A tryptophan stands out on one helix of the DUF5076 domain-containing protein from Brevundimonas. The site around it mixes hydrophobic, acidic and histidine side chains, and extends onto a loop rich in prolines and acids. The binder being adapted to this surface is a nanobody (VHH).

Target sequence: MDAAALEQRSLPVPEGLDAPEEQVIELARVWWNGTGPIMNLRPALAEPGNMGVVLAEMAWLYSHAYAEHHGLDRAVAFKAICDSWDKSHAQVAQAAEAETAK

Starting nanobody: QVQLQESGGGLVQAGGSLRLSCAASGNIDIVLIMGWYRQAPGKEREFVASIGLLGLTNYADSVKGRFTISRDNAKNTVYLQMNSLKPEDTAVYYCAVHVYYFDDRPRVERYWGQGTQVTVSS

Co-folded model of the target and the binder:
Amino acid sequence: MDAAALEQRSLPVPEGLDAPEEQVIELARVWWNGTGPIMNLRPALAEPGNMGVVLAEMAWLYSHAYAEHHGLDRAVAFKAICDSWDKSHAQVAQAAEAETAK
Amino acid sequence: QVQLQESGGGLVQAGGSLRLSCAASGNIDIVLIMGWYRQAPGKEREFVASIGLLGLTNYADSVKGRFTISRDNAKNTVYLQMNSLKPEDTAVYYCAVHVYYFDDRPRVERYWGQGTQVTVSS
């Protein structure tokens, strides 16, 4: 599939981003290829903690999107996202400790 | 379909303080970003401060340390506390918001307030 066909499957650019008084930069582009996520990331925010807030907002907004488009209870969806987040980070931390403990 | 009601502007002497408020109402799913912009006579509108849904703030260099932005998500209201005001802060201050809508085609719309005058006398 060529780049033009992939761009037609992309989400639209939000309106108002081209206002001249604002600095605008794309932070991430995330795709699902049928088996896993594929992404390009740009760490443009100087403080990593600020990126953490962006990710938390994304998780919260996804809970609303699941409620709206899948008919799920928003709080249940949010808990599922957060539980998977916590579990995944615990697995990463455990793997890192195992590597350094050898 | 979204209305922004600004308040809190006025005349103040240099060194003084003002607090601006802006309440968003109408057809709103989620307000992502709330912010303040200003325009002095003969100048282009400039960014002042913004605050995201979970409190990520951004400030123009000219106001850092003097202005504080905050929001109350339950009231869809943004505040700008302006301290140590200078004559160069004189401008019309505009509230602006980005609203996210959970349609089949997710979209973000930007809305502007009518502006409130801030005048700082020396």
């Amino acid at each position: 599939m060529d780049a033009a066909a992939l761009e037609q499957r992309s989400l639209p650019v939000p309106e108002g981003l081209d206002a001249p008084e604002e600095q605008v930069i794309e932070l991430a582009r995330v795709w699902w290829n049928g088996t896993g996520p594929i992404m390009n990331l740009r760490p443009a925010l100087a403080e990593p903690g600020n990126m953490g807030v962006v990710l938390a907002e994304m998780a919260w907004l996804y809970s609303h999107a699941y409620a709206e488009h899948h008919g799920l209870d928003r709080a249940v969806a949010f808990k599922a996202i957060c539980d998977s987040w916590d579990k995944s980070h615990a697995q990463v931390a455990q793997a890192a400790e195992a590597e350094t403990a050898k | 379909q979204v209305q922004l009601q600004e308040s809190g502007g006025g005349l103040v002497q240099a060194g003084g303080s003002l607090r601006l408020s802006c309440a968003a109402s109408g057809n709103i799913d989620i307000v992502l970003i709330m912010g303040w912009y200003r325009q002095a006579p003969g100048k282009e509108r400039e960014f002042v401060a913004s605050i995201g849904l979970l409190g990520l703030t951004n400030y123009a260099d000219s106001v850092k340390g003097r202005f504080t932005i905050s929001r109350d998500n339950a009231k869809n209201t943004v505040y700008l506390q302006m301290n140590s005001l200078k004559p160069e802060d004189t401008a019309v201050y505009y509230c602006a918001v980005h609203v996210y809508y959970f349609d089949d085609r997710p979209r973000v719309e930007r809305y502007w307030g009518q502006g409130t005058q801030v005048t700082v006398s020396s």

All structures and binding outcomes here are computed, and none has been measured. Residues are numbered sequentially along each chain, with no antibody scheme. Each step mutates the nanobody and is compared with the parent sequence, the best design up to that point.

What does p.Leu54Ala + p.Phe102Trp do to the starting nanobody?

The variant is predicted to bind much more weakly and is dropped. In the parent, CDR2 Leu54 lies against target Ala56 and Glu57, while CDR3 Phe102 rests on target His64, Ala65 and Glu68. Shrinking one side chain and enlarging the other may spoil the fit along the helix, but the variant cannot be placed reliably.

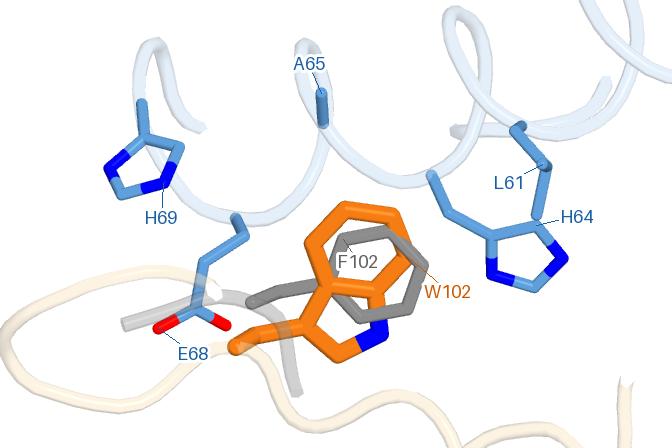
p.Phe102Trp near target His64, Ala65 and Glu68, with the old side chain gray, the new one orange and target residues blue. These views use one predicted model apiece and draw its polar contacts as dashes; only those that persist from model to model count as bonds in the text.

How does p.Leu32Arg + p.Leu54Thr fare?

It is predicted to bind far more weakly, so the parent sequence stays. Binder Leu32 normally touches target Leu61, and binder Leu54 covers target Ala56 and Glu57. Charged or polar replacements probably suit these nonpolar contacts poorly, although no dependable structure emerges to confirm it.

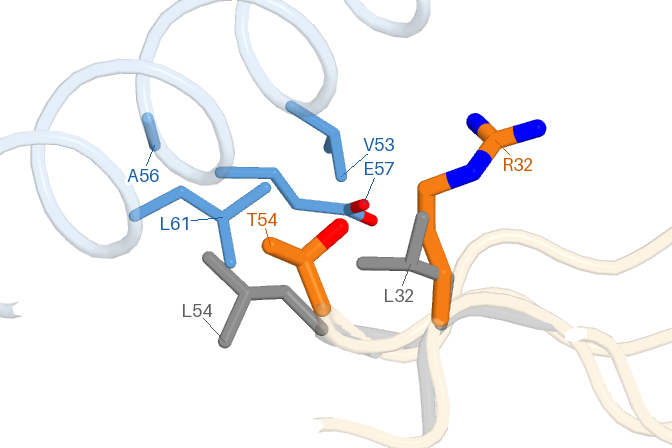
p.Leu32Arg + p.Leu54Thr laid onto the parent's pose, beside target Ala56, Glu57 and Leu61.

What comes of p.Asn58Leu + p.His98Asn + p.Val108Pro?

This design is predicted to bind more tightly and becomes the parent sequence. Leu58 reaches target Gln23, where asparagine had no lasting partner. Asn98 hydrogen-bonds to the backbone of target Glu15, a residue the histidine only grazed, and Pro108 meets target Pro14 as valine did.

The framework contacts shift too: binder Tyr37 leaves target Glu21 and Glu22 to bond with Asp18, and binder Phe47 settles on target Pro20. A better fit to the acidic loop may explain the gain, though no single mutation can be credited.

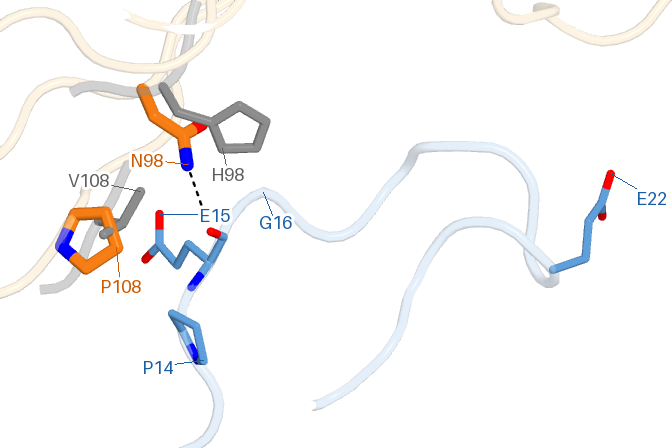
p.His98Asn + p.Val108Pro beside target Pro14, Glu15, Gly16 and Glu22.

Where does p.Ile30Glu + p.Tyr100Met lead?

It gives a nanobody predicted to bind more tightly, and both mutations are carried forward. In CDR1, Ile30 simply leaned on target His64. Glu30 hydrogen-bonds to target Trp60 and His64, touches Leu61 and forms a salt bridge with Arg74, so a carboxylate appears well matched to these hydrogen-bond donors and the positive charge. Met100 gives up the tyrosine's contact with target Leu61, while binder Arg105 gains one with target Pro12.

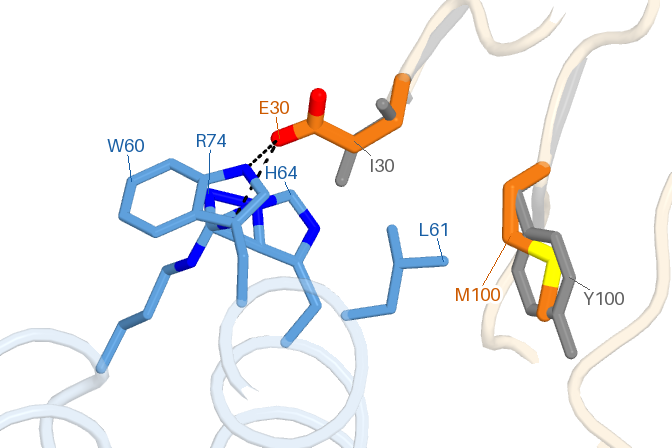
p.Ile30Glu + p.Tyr100Met with target Trp60, Leu61, His64 and Arg74.

What happens with p.Leu53Met + p.Arg110Thr?

Predicted binding is about the same, and the parent sequence is retained. Met53 adds target Trp60 to the leucine's contact with Glu57. Thr110 trades the arginine's salt bridge to target Asp18 for new hydrogen bonds to Glu15 and the Gly16 backbone, and binder Tyr37 also lets go of target Asp18. The gains and losses may cancel.

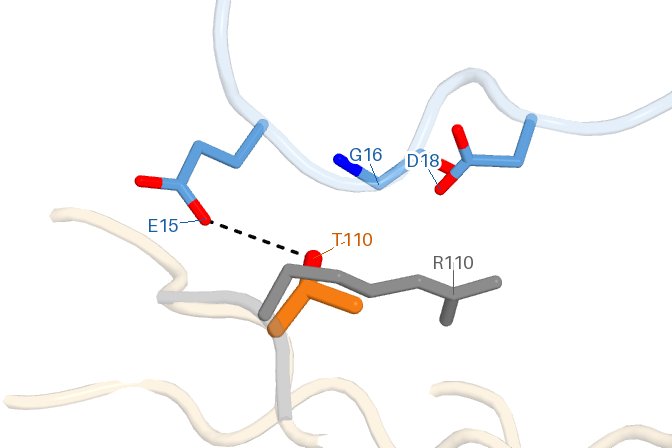
p.Arg110Thr next to target Glu15, Gly16 and Asp18.

How does the nanobody respond to p.Leu56Tyr + p.Asn98Gly?

It is predicted to bind much more weakly, and neither mutation is kept. Binder Leu56 had nestled against target Asn50 and Val53, while binder Asn98 only brushed the acidic loop in this parent. Tyrosine may fit the leucine's place badly and glycine may loosen CDR3, but the modelled complex is too uncertain to tell.

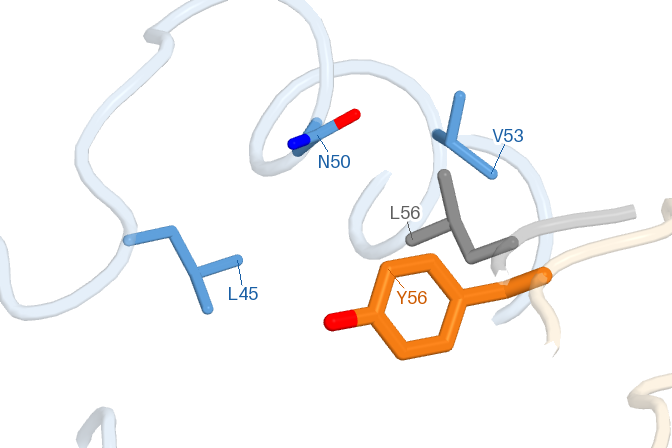
p.Leu56Tyr among target Leu45, Asn50 and Val53.

What about p.Asp29Leu + p.Leu53Tyr + p.Phe102Leu?

Predicted to bind far more weakly, this variant is set aside. The parent's Phe102 spans target Leu61, His64, Ala65 and Glu68, a surface that leucine may cover less well than a flat ring. Binder Leu53 had touched target Glu57, and binder Asp29 had skimmed target His64. With no trustworthy structure for the variant, the cause stays open.

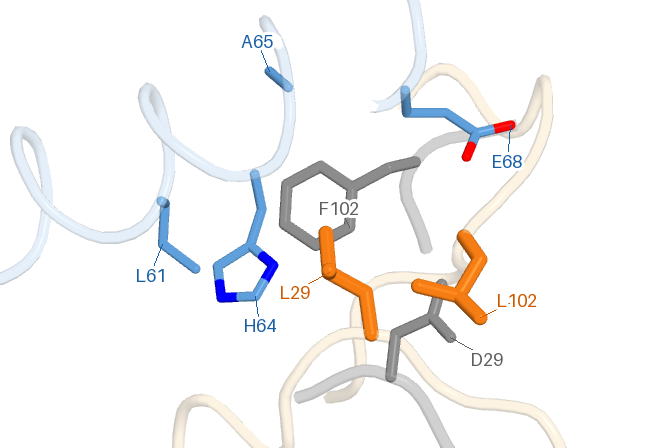
p.Asp29Leu + p.Phe102Leu near target Leu61, His64, Ala65 and Glu68.

What is the effect of p.Phe102Trp + p.Arg105Lys + p.Arg110Ser?

The design is predicted to bind much more weakly, leaving the parent sequence in place. Trp102 covers the same helix residues as phenylalanine but loses its backbone hydrogen bond to target His69. Lys105 lacks the arginine's contact with target Pro12, and Ser110 cannot replace the salt bridge to target Asp18. The cost may be spread over both helix and loop.

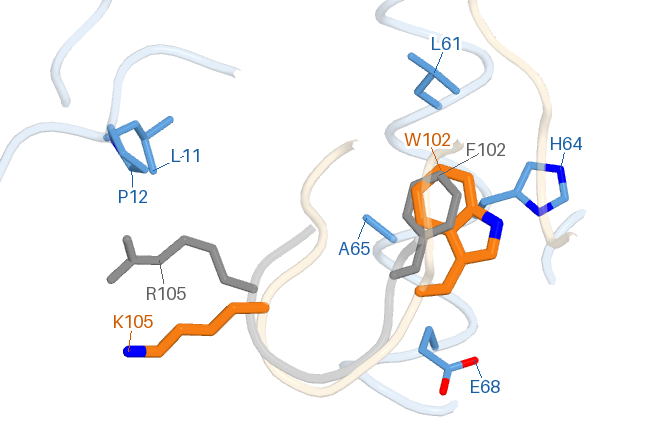
p.Phe102Trp + p.Arg105Lys with target Pro12, Leu61, His64 and Glu68.

How does p.Leu56Arg + p.Asp103Ser compare with the parent sequence?

It is predicted to bind more weakly and is not adopted. Arg56 hardly reaches target Asn50 and misses Val53, both of which leucine contacted, and binder Leu54 slips off target Ala56. Binder position 103 stays at the fringe before and after, so lost nonpolar contact in CDR2 is a plausible cause.

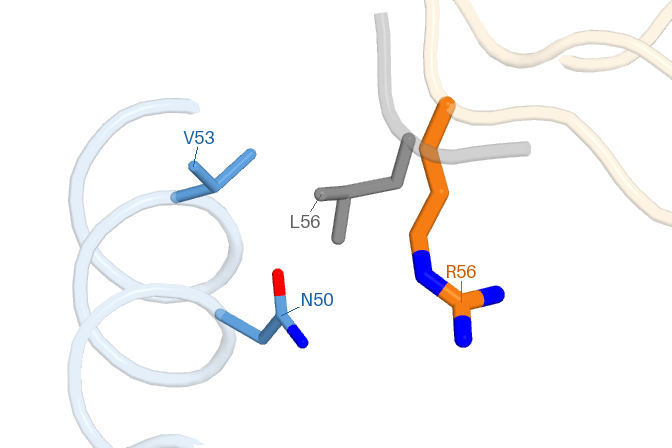
p.Leu56Arg beside target Asn50 and Val53.

What follows from p.Glu30Gly + p.Pro108Val?

The result is predicted to bind far more weakly and is discarded. Having no side chain, Gly30 forfeits the hydrogen bonds to target Trp60 and His64 and the salt bridge to Arg74. Val108 still meets target Pro14, although CDR3 loses backbone bonds to target Glu15 and His69. The missing carboxylate is the more obvious suspect, but this step does not isolate it.

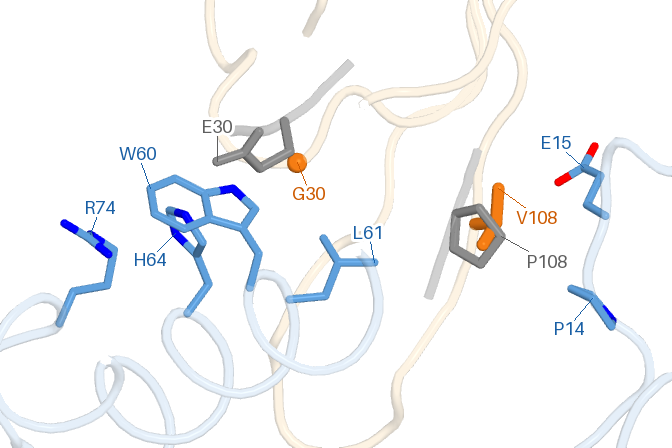
p.Glu30Gly + p.Pro108Val with target Pro14, Trp60, His64 and Arg74.

How does p.Leu54Asn + p.Leu56Val turn out?

This pair is predicted to bind much more weakly, so the parent sequence stands. Together the binder's leucines had covered target Asn50, Val53, Ala56 and Glu57. A polar asparagine and a shorter valine would presumably bury less of that helix face, though no reliable arrangement is found for the variant.

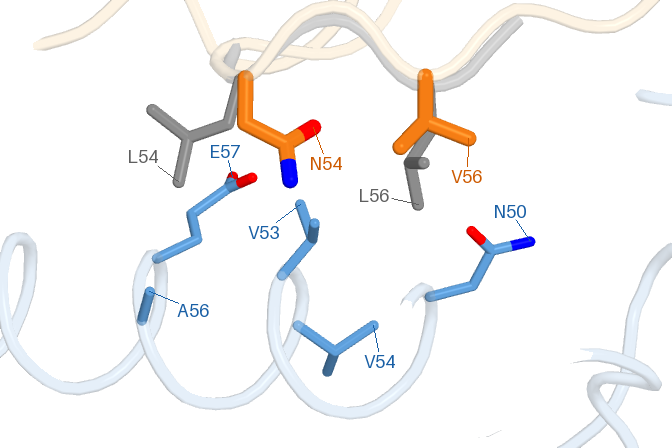
p.Leu54Asn + p.Leu56Val laid onto the parent's pose, by target Asn50, Val53, Ala56 and Glu57.

What does p.Glu30Val + p.Leu54Val bring?

It yields a design predicted to bind far more weakly, which goes no further. Val30 touches target Trp60 and His64 but can neither hydrogen-bond to them nor pair with Arg74. Val54 keeps target Val53 while losing Ala56 and Glu57. Valine seems to lack the polarity for the first position and the reach for the second.

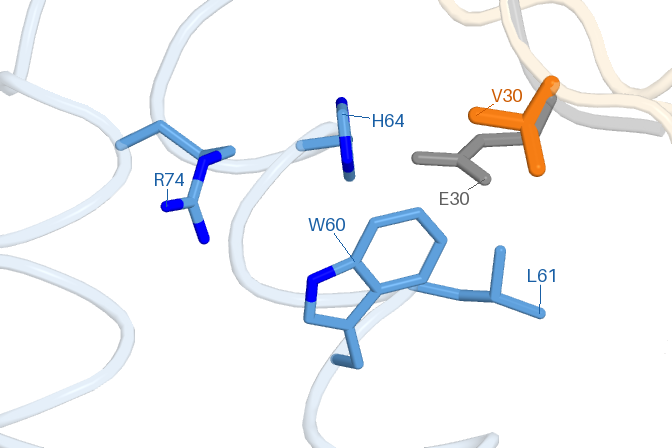
p.Glu30Val near target Trp60, Leu61, His64 and Arg74.

And p.Glu30Arg + p.Leu56Ile?

The nanobody is predicted to bind much more weakly, and the parent sequence is unchanged. Arg30 would bring a positive charge toward target Arg74, the glutamate's former partner. Ile56 branches closer to the backbone than leucine and might sit differently on target Asn50 and Val53. Both ideas rest on the parent's structure, since the variant's placement is uncertain.

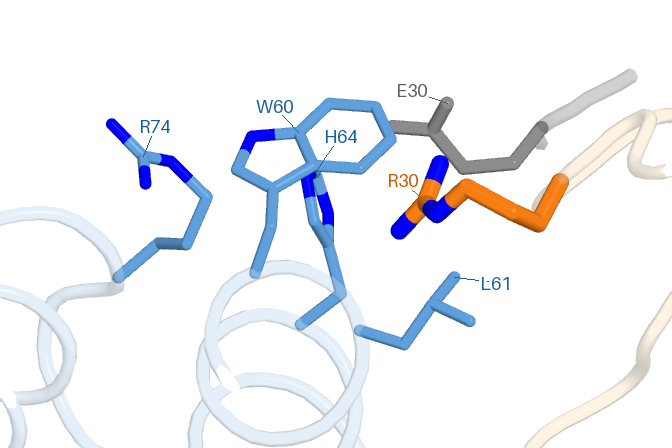
p.Glu30Arg with target Trp60, Leu61, His64 and Arg74.

What happens under p.Leu54Val + p.Leu58Ser?

This variant is predicted to bind far more weakly and is left behind. Val54 holds target Val53 and Glu57 but not Ala56, and Ser58 loses the leucine's contact with target Gln23. Binder Tyr37 and Phe47 also part from target Asp18 and Pro20, respectively, suggesting that CDR2 helps seat the framework against the loop.

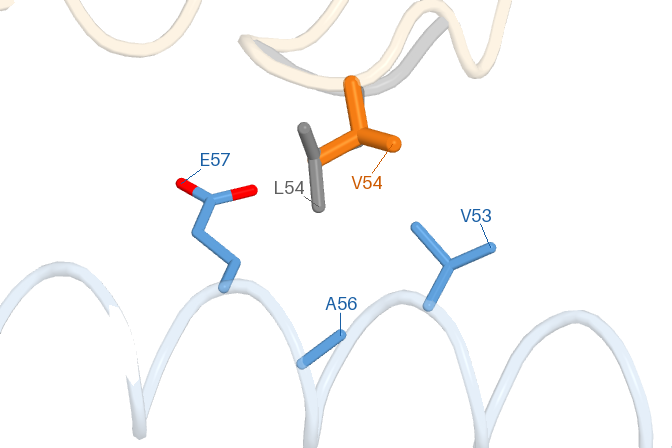
p.Leu54Val beside target Val53, Ala56 and Glu57.

How does p.Gly52Ser + p.Pro108Val perform?

It is predicted to bind more tightly and takes over as the parent sequence. Where glycine made no stable contact, Ser52 hydrogen-bonds to target Glu57, and the backbone of binder Leu54 now does so too. A small hydroxyl plausibly satisfies this carboxylate without crowding it. Val108 restores the starting residue and stays on target Pro14. The gain comes despite binder Leu54 leaving target Val53 and binder Arg105 leaving target Pro12.

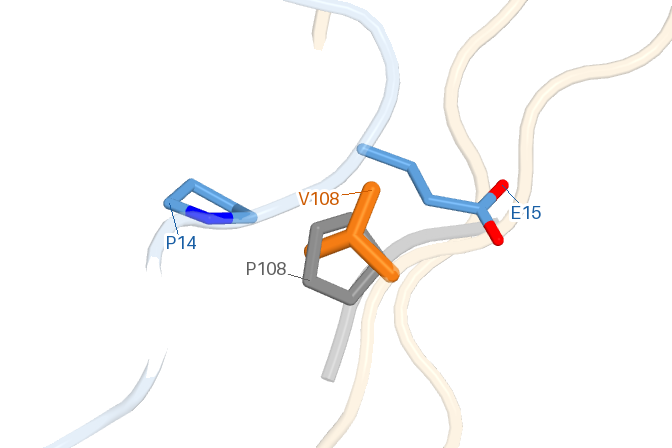
p.Pro108Val next to target Pro14 and Glu15.

What results from p.Leu32Ile + p.Ser52Pro?

The design is predicted to bind much more weakly, and both mutations are dropped. Ile32 preserves the contact with target Leu61, but Pro52 has no donor to replace the serine's bond to target Glu57. Proline may also distort CDR2, since binder Leu56 comes away from target Val53.

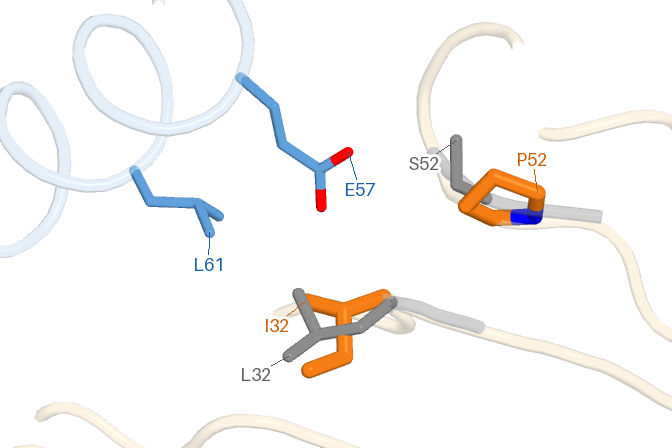
p.Leu32Ile + p.Ser52Pro with target Glu57 and Leu61.

Where does p.Leu56Tyr + p.Phe102Leu leave the design?

It is predicted to bind far more weakly, so the parent sequence remains. The mutations alter the leucine lying on target Asn50 and Val53 and the ring lying between target Leu61 and Glu68. No credible complex is obtained. Each mutation has appeared in an earlier losing step, which suggests that shape matters at these positions.

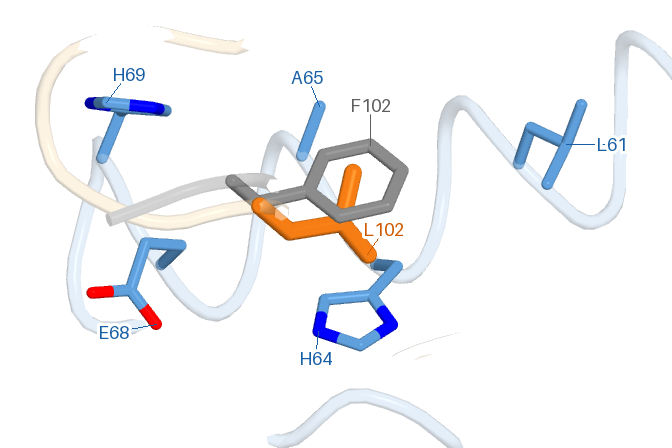
p.Phe102Leu laid onto the parent's pose, near target Leu61, His64, Ala65 and Glu68.

What does p.Gly55Asp + p.Leu58Ile + p.Phe102Tyr do?

This combination is predicted to bind much more weakly and is not kept. Asp55, like glycine, only skims target Glu57, but it brings a like charge close. Ile58 loses target Gln23, Tyr102 loses target Leu61, and binder Glu30 no longer bonds to target His64. Any of these changes could contribute.

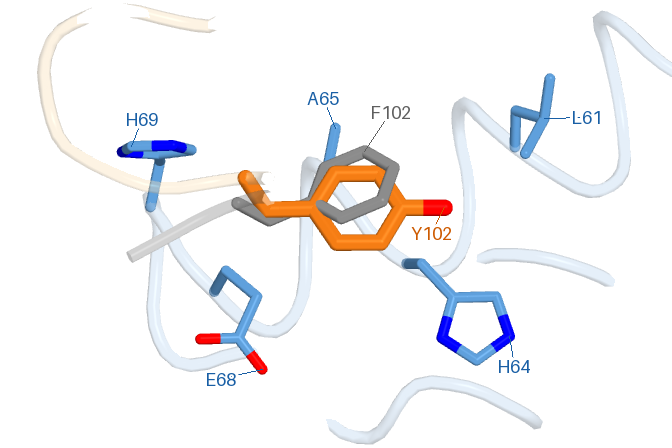
p.Phe102Tyr among target Leu61, His64, Ala65, Glu68 and His69.

How does p.Leu53Phe + p.Asp104Tyr + p.Arg110Thr fare?

It is predicted to bind more weakly, and the parent sequence holds. Phe53 stays on target Glu57 and exchanges Leu61 for Trp60. Tyr104 loses the backbone bond to target His69, and Thr110 loses the salt bridge to target Asp18. Binder Tyr37, Asn98 and Val108 also shed contacts with the loop. Because Thr110 was tolerated in an earlier step, its effect may depend on the surrounding sequence, or the other mutations may bear the cost.

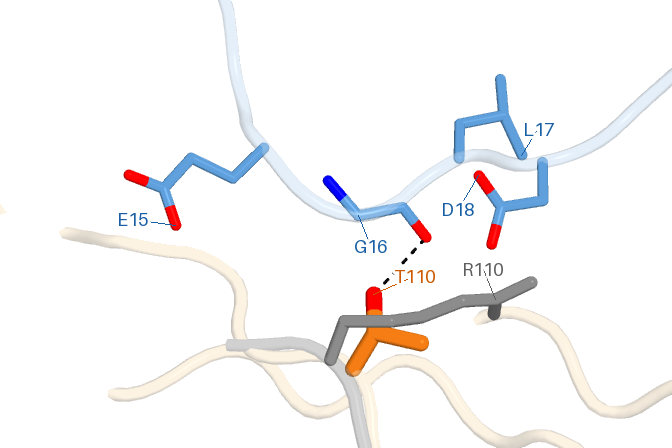
p.Arg110Thr beside target Glu15, Gly16, Leu17 and Asp18.

Which design comes out best overall?

It carries p.Ile30Glu + p.Gly52Ser + p.Asn58Leu + p.His98Asn + p.Tyr100Met. It is predicted to bind far more tightly than the starting nanobody, and its interface is modelled with confidence.

Its sequence is: QVQLQESGGGLVQAGGSLRLSCAASGNIDEVLIMGWYRQAPGKEREFVASISLLGLTLYADSVKGRFTISRDNAKNTVYLQMNSLKPEDTAVYYCAVNVMYFDDRPRVERYWGQGTQVTVSS

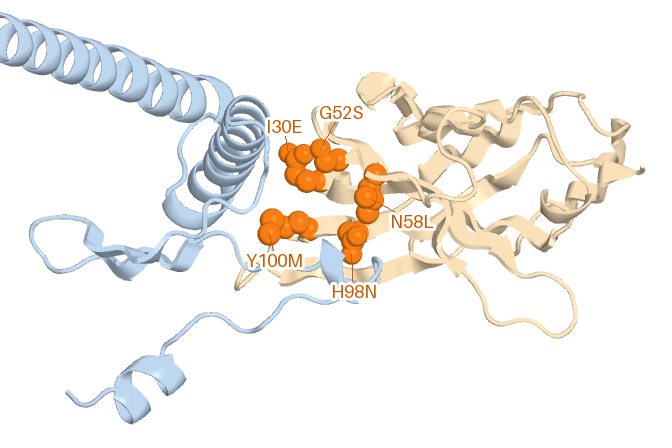
The whole final complex, with the target pale blue, the binder pale orange and side chains that differ from the start as orange spheres.

What does this target want from a binder?

Along the helix, the predictions favor nonpolar side chains of particular shapes. Binder Phe102 spans target Leu61, His64, Ala65 and Glu68, while binder Leu32, Leu53 and Met100 gather around target Leu61. Binder Leu54 covers target Ala56 and Glu57, and binder Leu56 covers target Asn50 and Val53. Among these, the favored polar groups are a glutamate at binder position 30, facing target His64 and Arg74, and a serine at binder position 52, bonding to target Glu57.

Around the loop, the predictions favor hydrogen-bond donors: binder Tyr37 and Arg110 for target Asp18, and binder Asn98 for the backbone of target Glu15. Binder Phe47, Leu58 and Val108 add nonpolar contact with target Pro20, Gln23 and Pro14, respectively. Binder positions 53, 108 and 110 show some latitude.

The predictions argue against removing or reversing the binder's charge at 30, placing proline at 52, shortening Leu54 or making it polar, and replacing Leu56, Leu58 or Phe102, even with close relatives. Since every step changes several residues together, these preferences are inferences from combinations.